A phenylalanine lies exposed on a helix of the target, a response regulatory domain-containing protein from Cytophagales. With nearby leucines and prolines it forms a nonpolar patch bordered by charged side chains. The binder is a helical minibinder of 75 residues.

Target sequence: MSSKILIVEDDVVFCKLLTRFLSKNNFEVMDAQNGKDALELMDLNNFGQAILDYRLPDMNGVEILKKLKFKNPETKVLLITRFGDEEVAAEAKSAGADAFIAKPIDPDDLLKIIKSM

Starting binder: MDAEERELRSNARFFSKIMEREDVDAELIEIYQELYERVRRHRETHPSSAPLYEYLERQLRRAIRRYREREARRQ

Modelled complex:
């Protein structure tokens, strides 16, 4: 059973890039640019993995992480943080995040994490 | 440096590394051009962005060159 990946990233261009990059690497991807849209996708779809930016315009990524894990504890979640946001990583780990990556993101590191989650 | 410029630099580095890969296609280049245009507009109101704009312009030219060379090798 192939795993769908949810991407939540408010930067439209970066979101398109992540989506296209992962799709070319044979992942099924859906994306949202804010928390509200992400929650709507979660209502209509089952995601095996998610890639969440911590900072979103309407909520933070940890709120989405908690809802994903409540819906399905098996969903693996990667949180994107900014350099210097180590306290955010600790909060996300406490909330159940499976992995973290800090911007600027290395594409090969991203693929390694996604494949190993 | 403002937050928007830091974000654009971060995204530009990710794009640049992808453009070095053999699986780059026209769609990825088109997305890169969107990033370039956004930085170009940002430069008009933030002169400190000139180095970032110049960097993205060079990376775009390099990406197009690599893509064309790869397509020529497939012929």
């Amino acid at each position: 059973m192939s795993s769908k990946i949810l991407i939540v990233e408010d930067d439209v261009v970066f979101c398109k890039l992540l989506t296209r990059f992962l799709s070319k690497n044979n992942f099924e991807v859906m994306d949202a640019q804010n928390g509200k849209d992400a929650l709507e996708l979660m209502d209509l779809n089952n995601f095996g993995q998610a890639i969440l930016d911590y900072r979103l315009p309407d909520m933070n990524g940890v709120e989405i992480l908690k809802k994903l894990k409540f819906k399905n504890p098996e969903t693996k979640v990667l949180l994107i943080t900014r350099f210097g946001d180590e306290e955010v990583a600790a909060e996300a780990k406490s909330a159940g995040a499976d992995a973290f990556i800090a911007k600027p993101i290395d594409p090969d590191d991203l693929l390694k994490i996604i494949k190993s989650m | 440096m403002d937050a928007e410029e830091r974000e654009l630099r971060s995204n530009a580095r990710f794009f640049s590394k992808i453009m070095e890969r053999e699986d780059v296609d026209a769609e990825l280049i088109e997305i890169y051009q969107e990033l370039y245009e956004r930085v170009r507009r940002h430069r008009e109101t933030h002169p400190s962005s000139a180095p970032l704009y110049e960097y993205l312009e060079r990376q775009l030219r390099r990406a197009i060159r690599r893509y064309r060379e790869r397509e020529a090798r497939r012929q």

All structures and binding effects here are computed, and only experiments could confirm them.

In the starting model, binder helix 1 lays its own F14 against that phenylalanine, target F14, while helix 2 runs past target K16, L17 and R20. Each design mutates the current lead, the best binder so far.

## Design 1

The binder bearing E7Q+I31D+E34W is predicted to engage the target less tightly than the starting binder. Q7 gives up salt bridges to target R82 and K103, and W34 loses the bridge to target K16. D31 pairs with target R20 but leaves K16 and L17. Lost charge pairing and lost nonpolar contact may both contribute, and the starting binder remains the current lead.

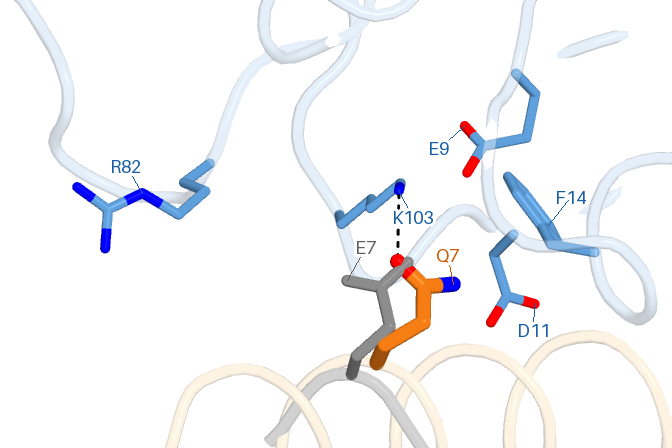
E7Q near target D11, R82 and K103, with the old side chain gray, the new one orange and target residues blue. These views use one predicted model apiece and draw its polar contacts as dashes; the text follows the consensus of the predictions, so the two can differ.

## Design 2

According to the structural model, R66L increases binding. Neither arginine nor leucine at this helix 3 position makes steady contact with the target. Elsewhere, binder E22 gains a salt bridge to target R20 while other contacts disappear, so the interface offers no clear explanation. R66L is carried forward.

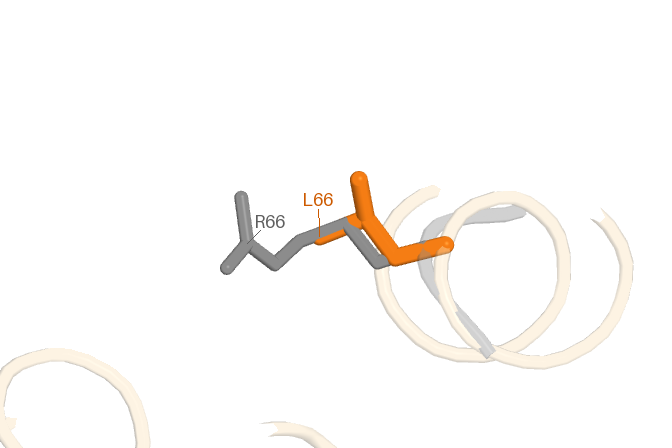
R66L, with the old binder laid onto the new pose and no target residue close enough to draw.

## Design 3

With K17H+I18F+R21L, the predicted hold on the target is looser. On helix 1, the larger F18 reaches target R20, F21 and K24, but H17 and L21 forfeit salt bridges to target D106 and D108. Binder E7 also loses its bridges. The added bulk apparently cannot replace these charge pairs, and the mutations are dropped.

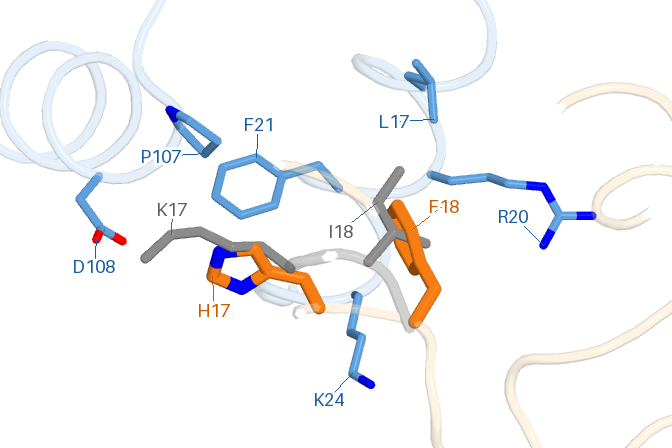
I18F and K17H near target R20, F21, K24 and P107, with the old binder laid onto the new pose.

## Design 4

R13Y+F14L+I18F appears to have little effect on predicted binding. Shrinking binder F14 to leucine loses target L18, F21, I105 and L110. However, Y13 spreads along target P104, I105 and D106, and F18 adds target L17 and P107. The new rings may compensate for the one removed. The current lead stays.

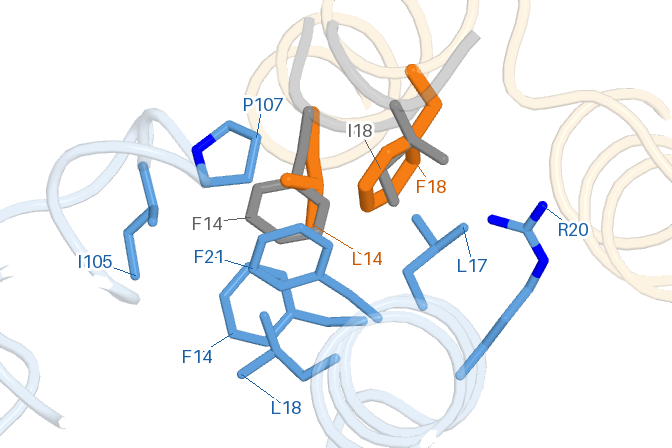
F14L and I18F among target F14, L17, F21 and P107.

## Design 5

The binder bearing E22Y is expected to bind about as tightly as the current lead. This loop position exchanges its salt bridge to target R20 for contact with target F21 and a hydrogen bond to target D108. The trade seems even, and it is not kept.

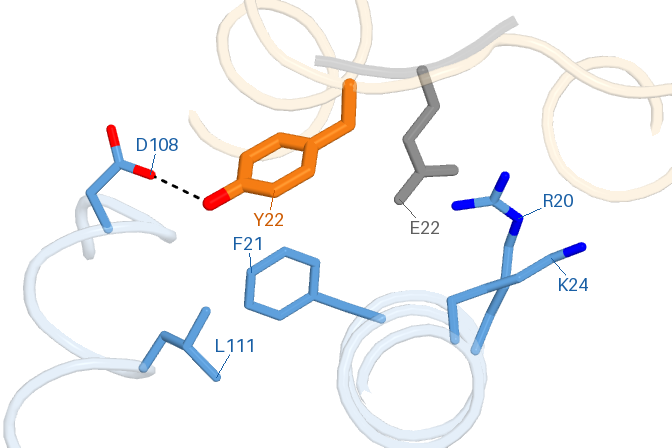
E22Y beside target R20, F21 and D108.

## Design 6

According to the model, E7Q+E27R+R38W greatly decreases binding. Q7 loses the salt bridges to target R82 and K103, and W38 loses the bridge to target D11. R27 can no longer pair with target R20 and brings positive charge near target K16. Poorer charge matching is the likely cost, and all three are discarded.

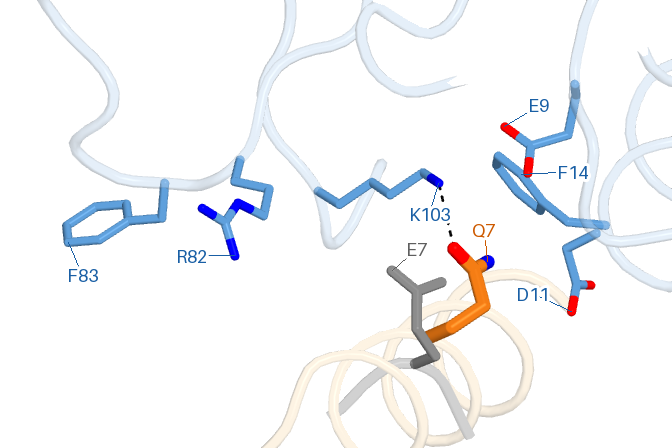
E7Q near target D11, R82 and K103.

## Design 7

With N11Y+I18K+E27D, the computed hold is far looser. Previously, binder N11 hydrogen-bonds to target D11, I18 touches target F21, and E27 pairs with target R20. The mutant cannot be placed reliably on the target, so there are no new contacts to explain the loss. The current lead stands.

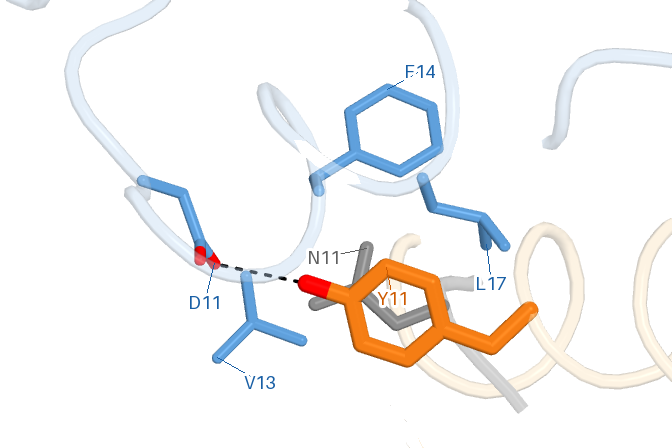
N11Y with target D11, V13, F14 and L17.

## Design 8

S10D+K17F+I31Y appears to impair predicted binding severely. D10 gains a salt bridge to target R82, but F17 loses the bridge to target D106. Y31 meets target K16 and L17 as isoleucine does, while binder D25 loses its bridge to target K24. The broken pairs or the bulkier rings may be responsible. Nothing is retained.

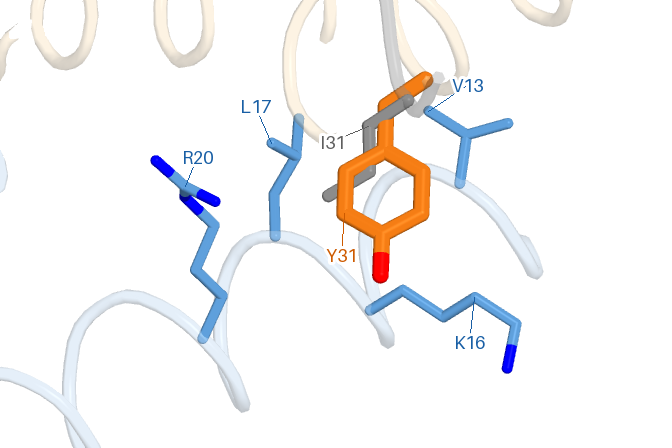
I31Y beside target V13, K16, L17 and R20.

## Design 9

The binder bearing S10E+N11I+F15L is predicted to engage the target more tightly than the current lead. On helix 1, E10 adds a salt bridge to target R82 while staying against P104. I11 trades a hydrogen bond to target D11 for nonpolar contact with target F14. L15 settles against target L17, which the old phenylalanine only grazes. Each change plausibly suits its surroundings, though none is tested alone, and all three are carried forward.

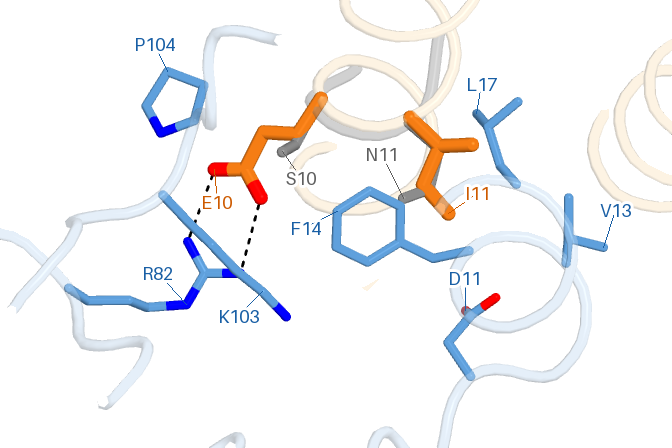
N11I and S10E near target D11, F14, R82 and P104.

## Design 10

According to the model, R6V+F14Y+I18A sharply decreases binding. Y14 loses target F21 and L110, perhaps because its hydroxyl fits poorly in nonpolar surroundings. The small A18 leaves target F21 and only brushes P107. Position 6 hardly meets target R82 either way, so thinner central packing is the likelier cause. The set is dropped.

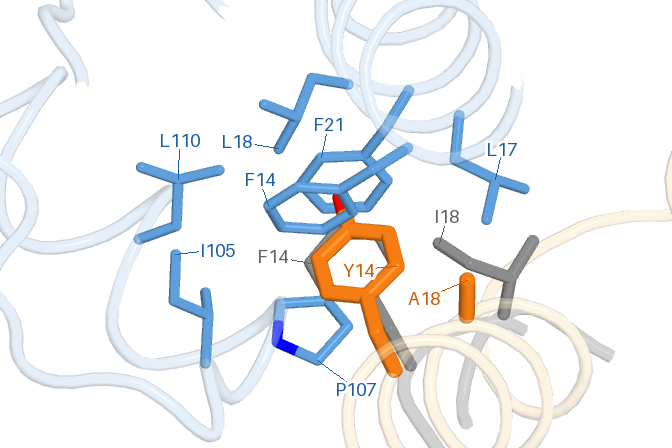
F14Y and I18A among target F14, F21, P107 and L110.

## Design 11

With K17Y+I18N+D23W, the modelled hold is much looser. Y17 loses the salt bridge to target D106, and polar N18 leaves target F21 and P107 to hydrogen-bond with R20. In the loop, W23 gains contact with target K24, but binder E10 and E22 lose their bridges. The new contacts seem a poor exchange, and the current lead stays.

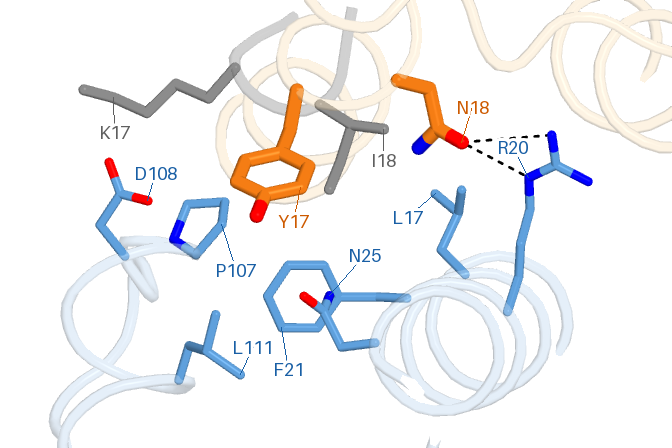
K17Y and I18N near target R20, F21 and P107.

## Design 12

I18V appears to leave predicted binding essentially unchanged. Valine is one carbon smaller but still branched and nonpolar, and it still reaches target F21 and P107. That extra carbon therefore seems dispensable. The current lead keeps isoleucine.

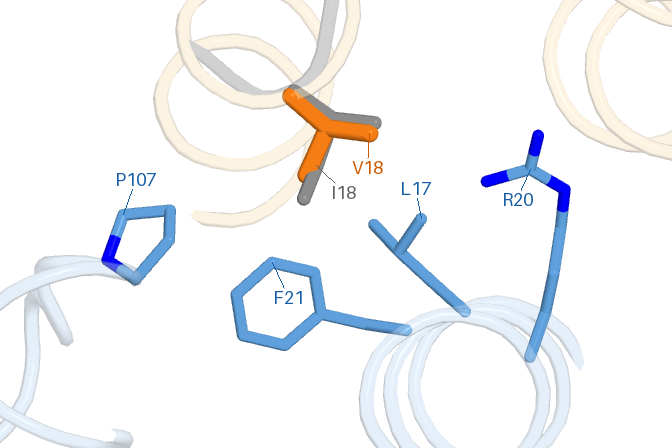
I18V beside target F21 and P107.

## Design 13

The binder bearing E7R+I18V+Y53L is expected to bind more tightly than the current lead. By now binder E7 has no salt bridges and sits near the acidic target E9 and D11. R7 removes that like-charge pairing and rests against target D11. V18 keeps the same partners, and helix 3 position 53 has no lasting target contact before or after. Since I18V alone is neutral, relief of repulsion is a plausible explanation, though Y53L may act indirectly. All three are carried forward.

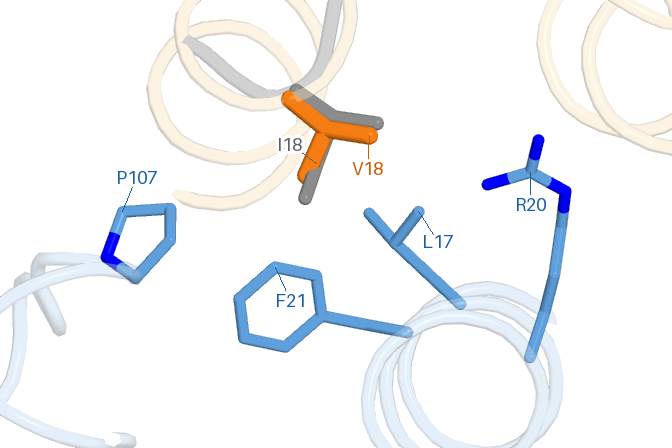
I18V with target L17, R20, F21 and P107.

## Design 14

According to the model, D2S+E34M+A50L leaves binding about the same. M34 replaces a salt bridge to target K16 with packing against V13 and K16, while binder E27 picks up a bridge to that lysine, possibly compensating. Positions 2 and 50 remain off the interface. The mutations are not adopted.

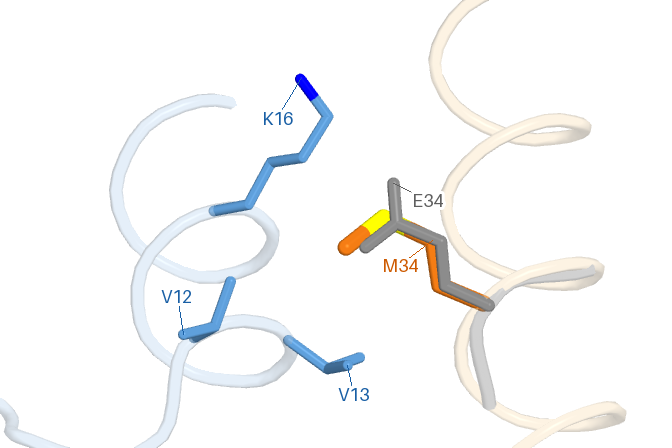
E34M near target V12, V13 and K16.

## Design 15

With E10D+I31W+L35D, the predicted hold is far looser. D10 preserves the contacts with target R82 and P104. On helix 2, W31 extends to target V13, D35 loses leucine's faint contact there, and binder E34 parts from target K16. A large ring and a new charge may disturb how this helix sits. The current lead is unchanged.

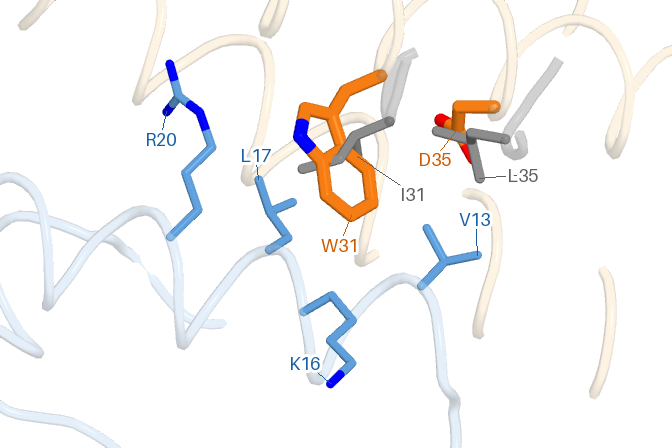
I31W and L35D beside target V13, K16 and L17.

## Design 16

I11G+I31T+E34K appears to weaken computed binding greatly. G11 has no side chain to cover target F14, and glycine also tends to destabilize helices. T31 keeps target L17 but loses K16, and the charge reversal at binder position 34 breaks the salt bridge to that same lysine. Any of these could contribute, and none is kept.

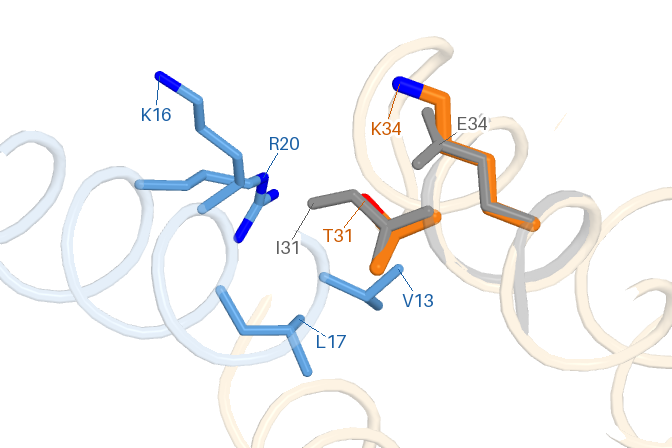
I31T and E34K near target V13, K16 and L17.

## Design 17

The binder bearing E10D+D25F+L28E is predicted to engage the target less tightly than the current lead. Here the shorter D10 misses target R82. F25 surrenders the loop's salt bridges to target R20 and K24, although E28 takes them over. Moving the acid onto a former leucine position may not be an equal substitute. The set is dropped.

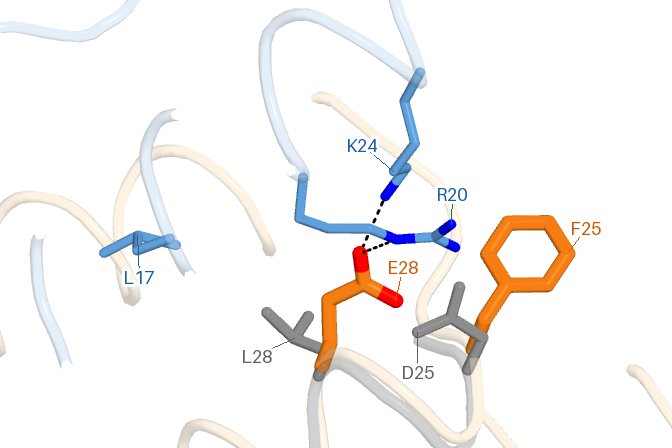
L28E and D25F with target L17, R20 and K24.

## Design 18

According to the model, E10L+F14Y+R38E strongly decreases binding. L10 touches target K103 and P104 but cannot pair with R82, and E38 loses the salt bridge to target D11. Y14 again loses target F21 and L110. Both the nonpolar centre and its charged border probably suffer, and the current lead stands.

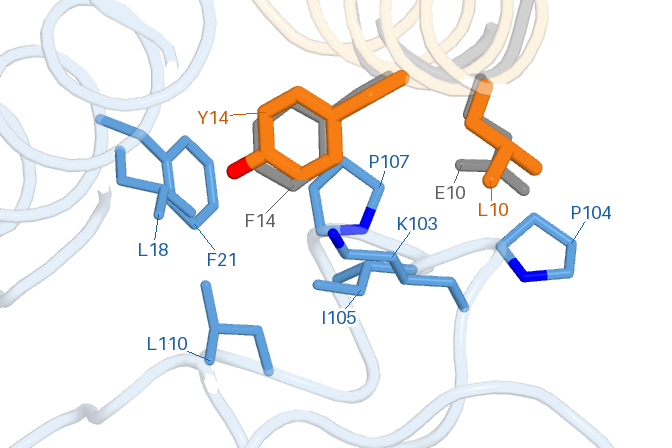
F14Y and E10L among target F21, K103, P104 and L110.

## What the predictions favor

The best binder overall is design 13, which carries E7R+S10E+N11I+F15L+I18V+Y53L+R66L and is predicted to bind far better than the start.

Final binder: MDAEERRLREIARFLSKVMEREDVDAELIEIYQELYERVRRHRETHPSSAPLLEYLERQLRRAIRLYREREARRQ

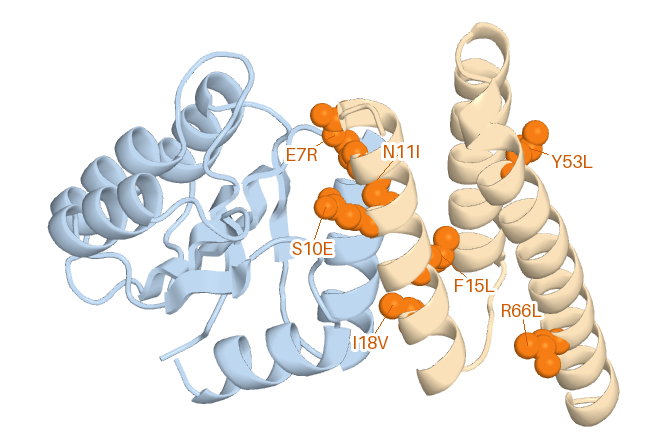
The final complex, with the target pale blue, the binder pale orange and side chains that differ from the start as orange spheres.

The predictions favor a nonpolar face on binder helix 1. F14 sits at its centre, against target F14, L17, L18, F21, I105, P107 and L110. Around it belong aliphatic side chains: I11, L15, isoleucine or valine at 18, and I31 on helix 2.

At the border, they favor complementary charges. Binder E10 pairs with target R82, binder E22 and D25 with target R20, and D25 also with target K24. Binder K17 and R21 meet target D106 and D108, while binder R7 and R38 face target D11. Binder E34 pairs with target K16, though positions 22 and 34 can each trade their charge for other contacts. Away from the interface, leucine at 66 helps for reasons the contacts leave unclear.

The predictions argue against tyrosine at binder position 14, alanine or polar residues at 18, aromatic or polar residues at 31, and removing the positive charge at 17 or 38. Each of these warnings comes from designs with several mutations, so it marks a pattern without isolating a cause.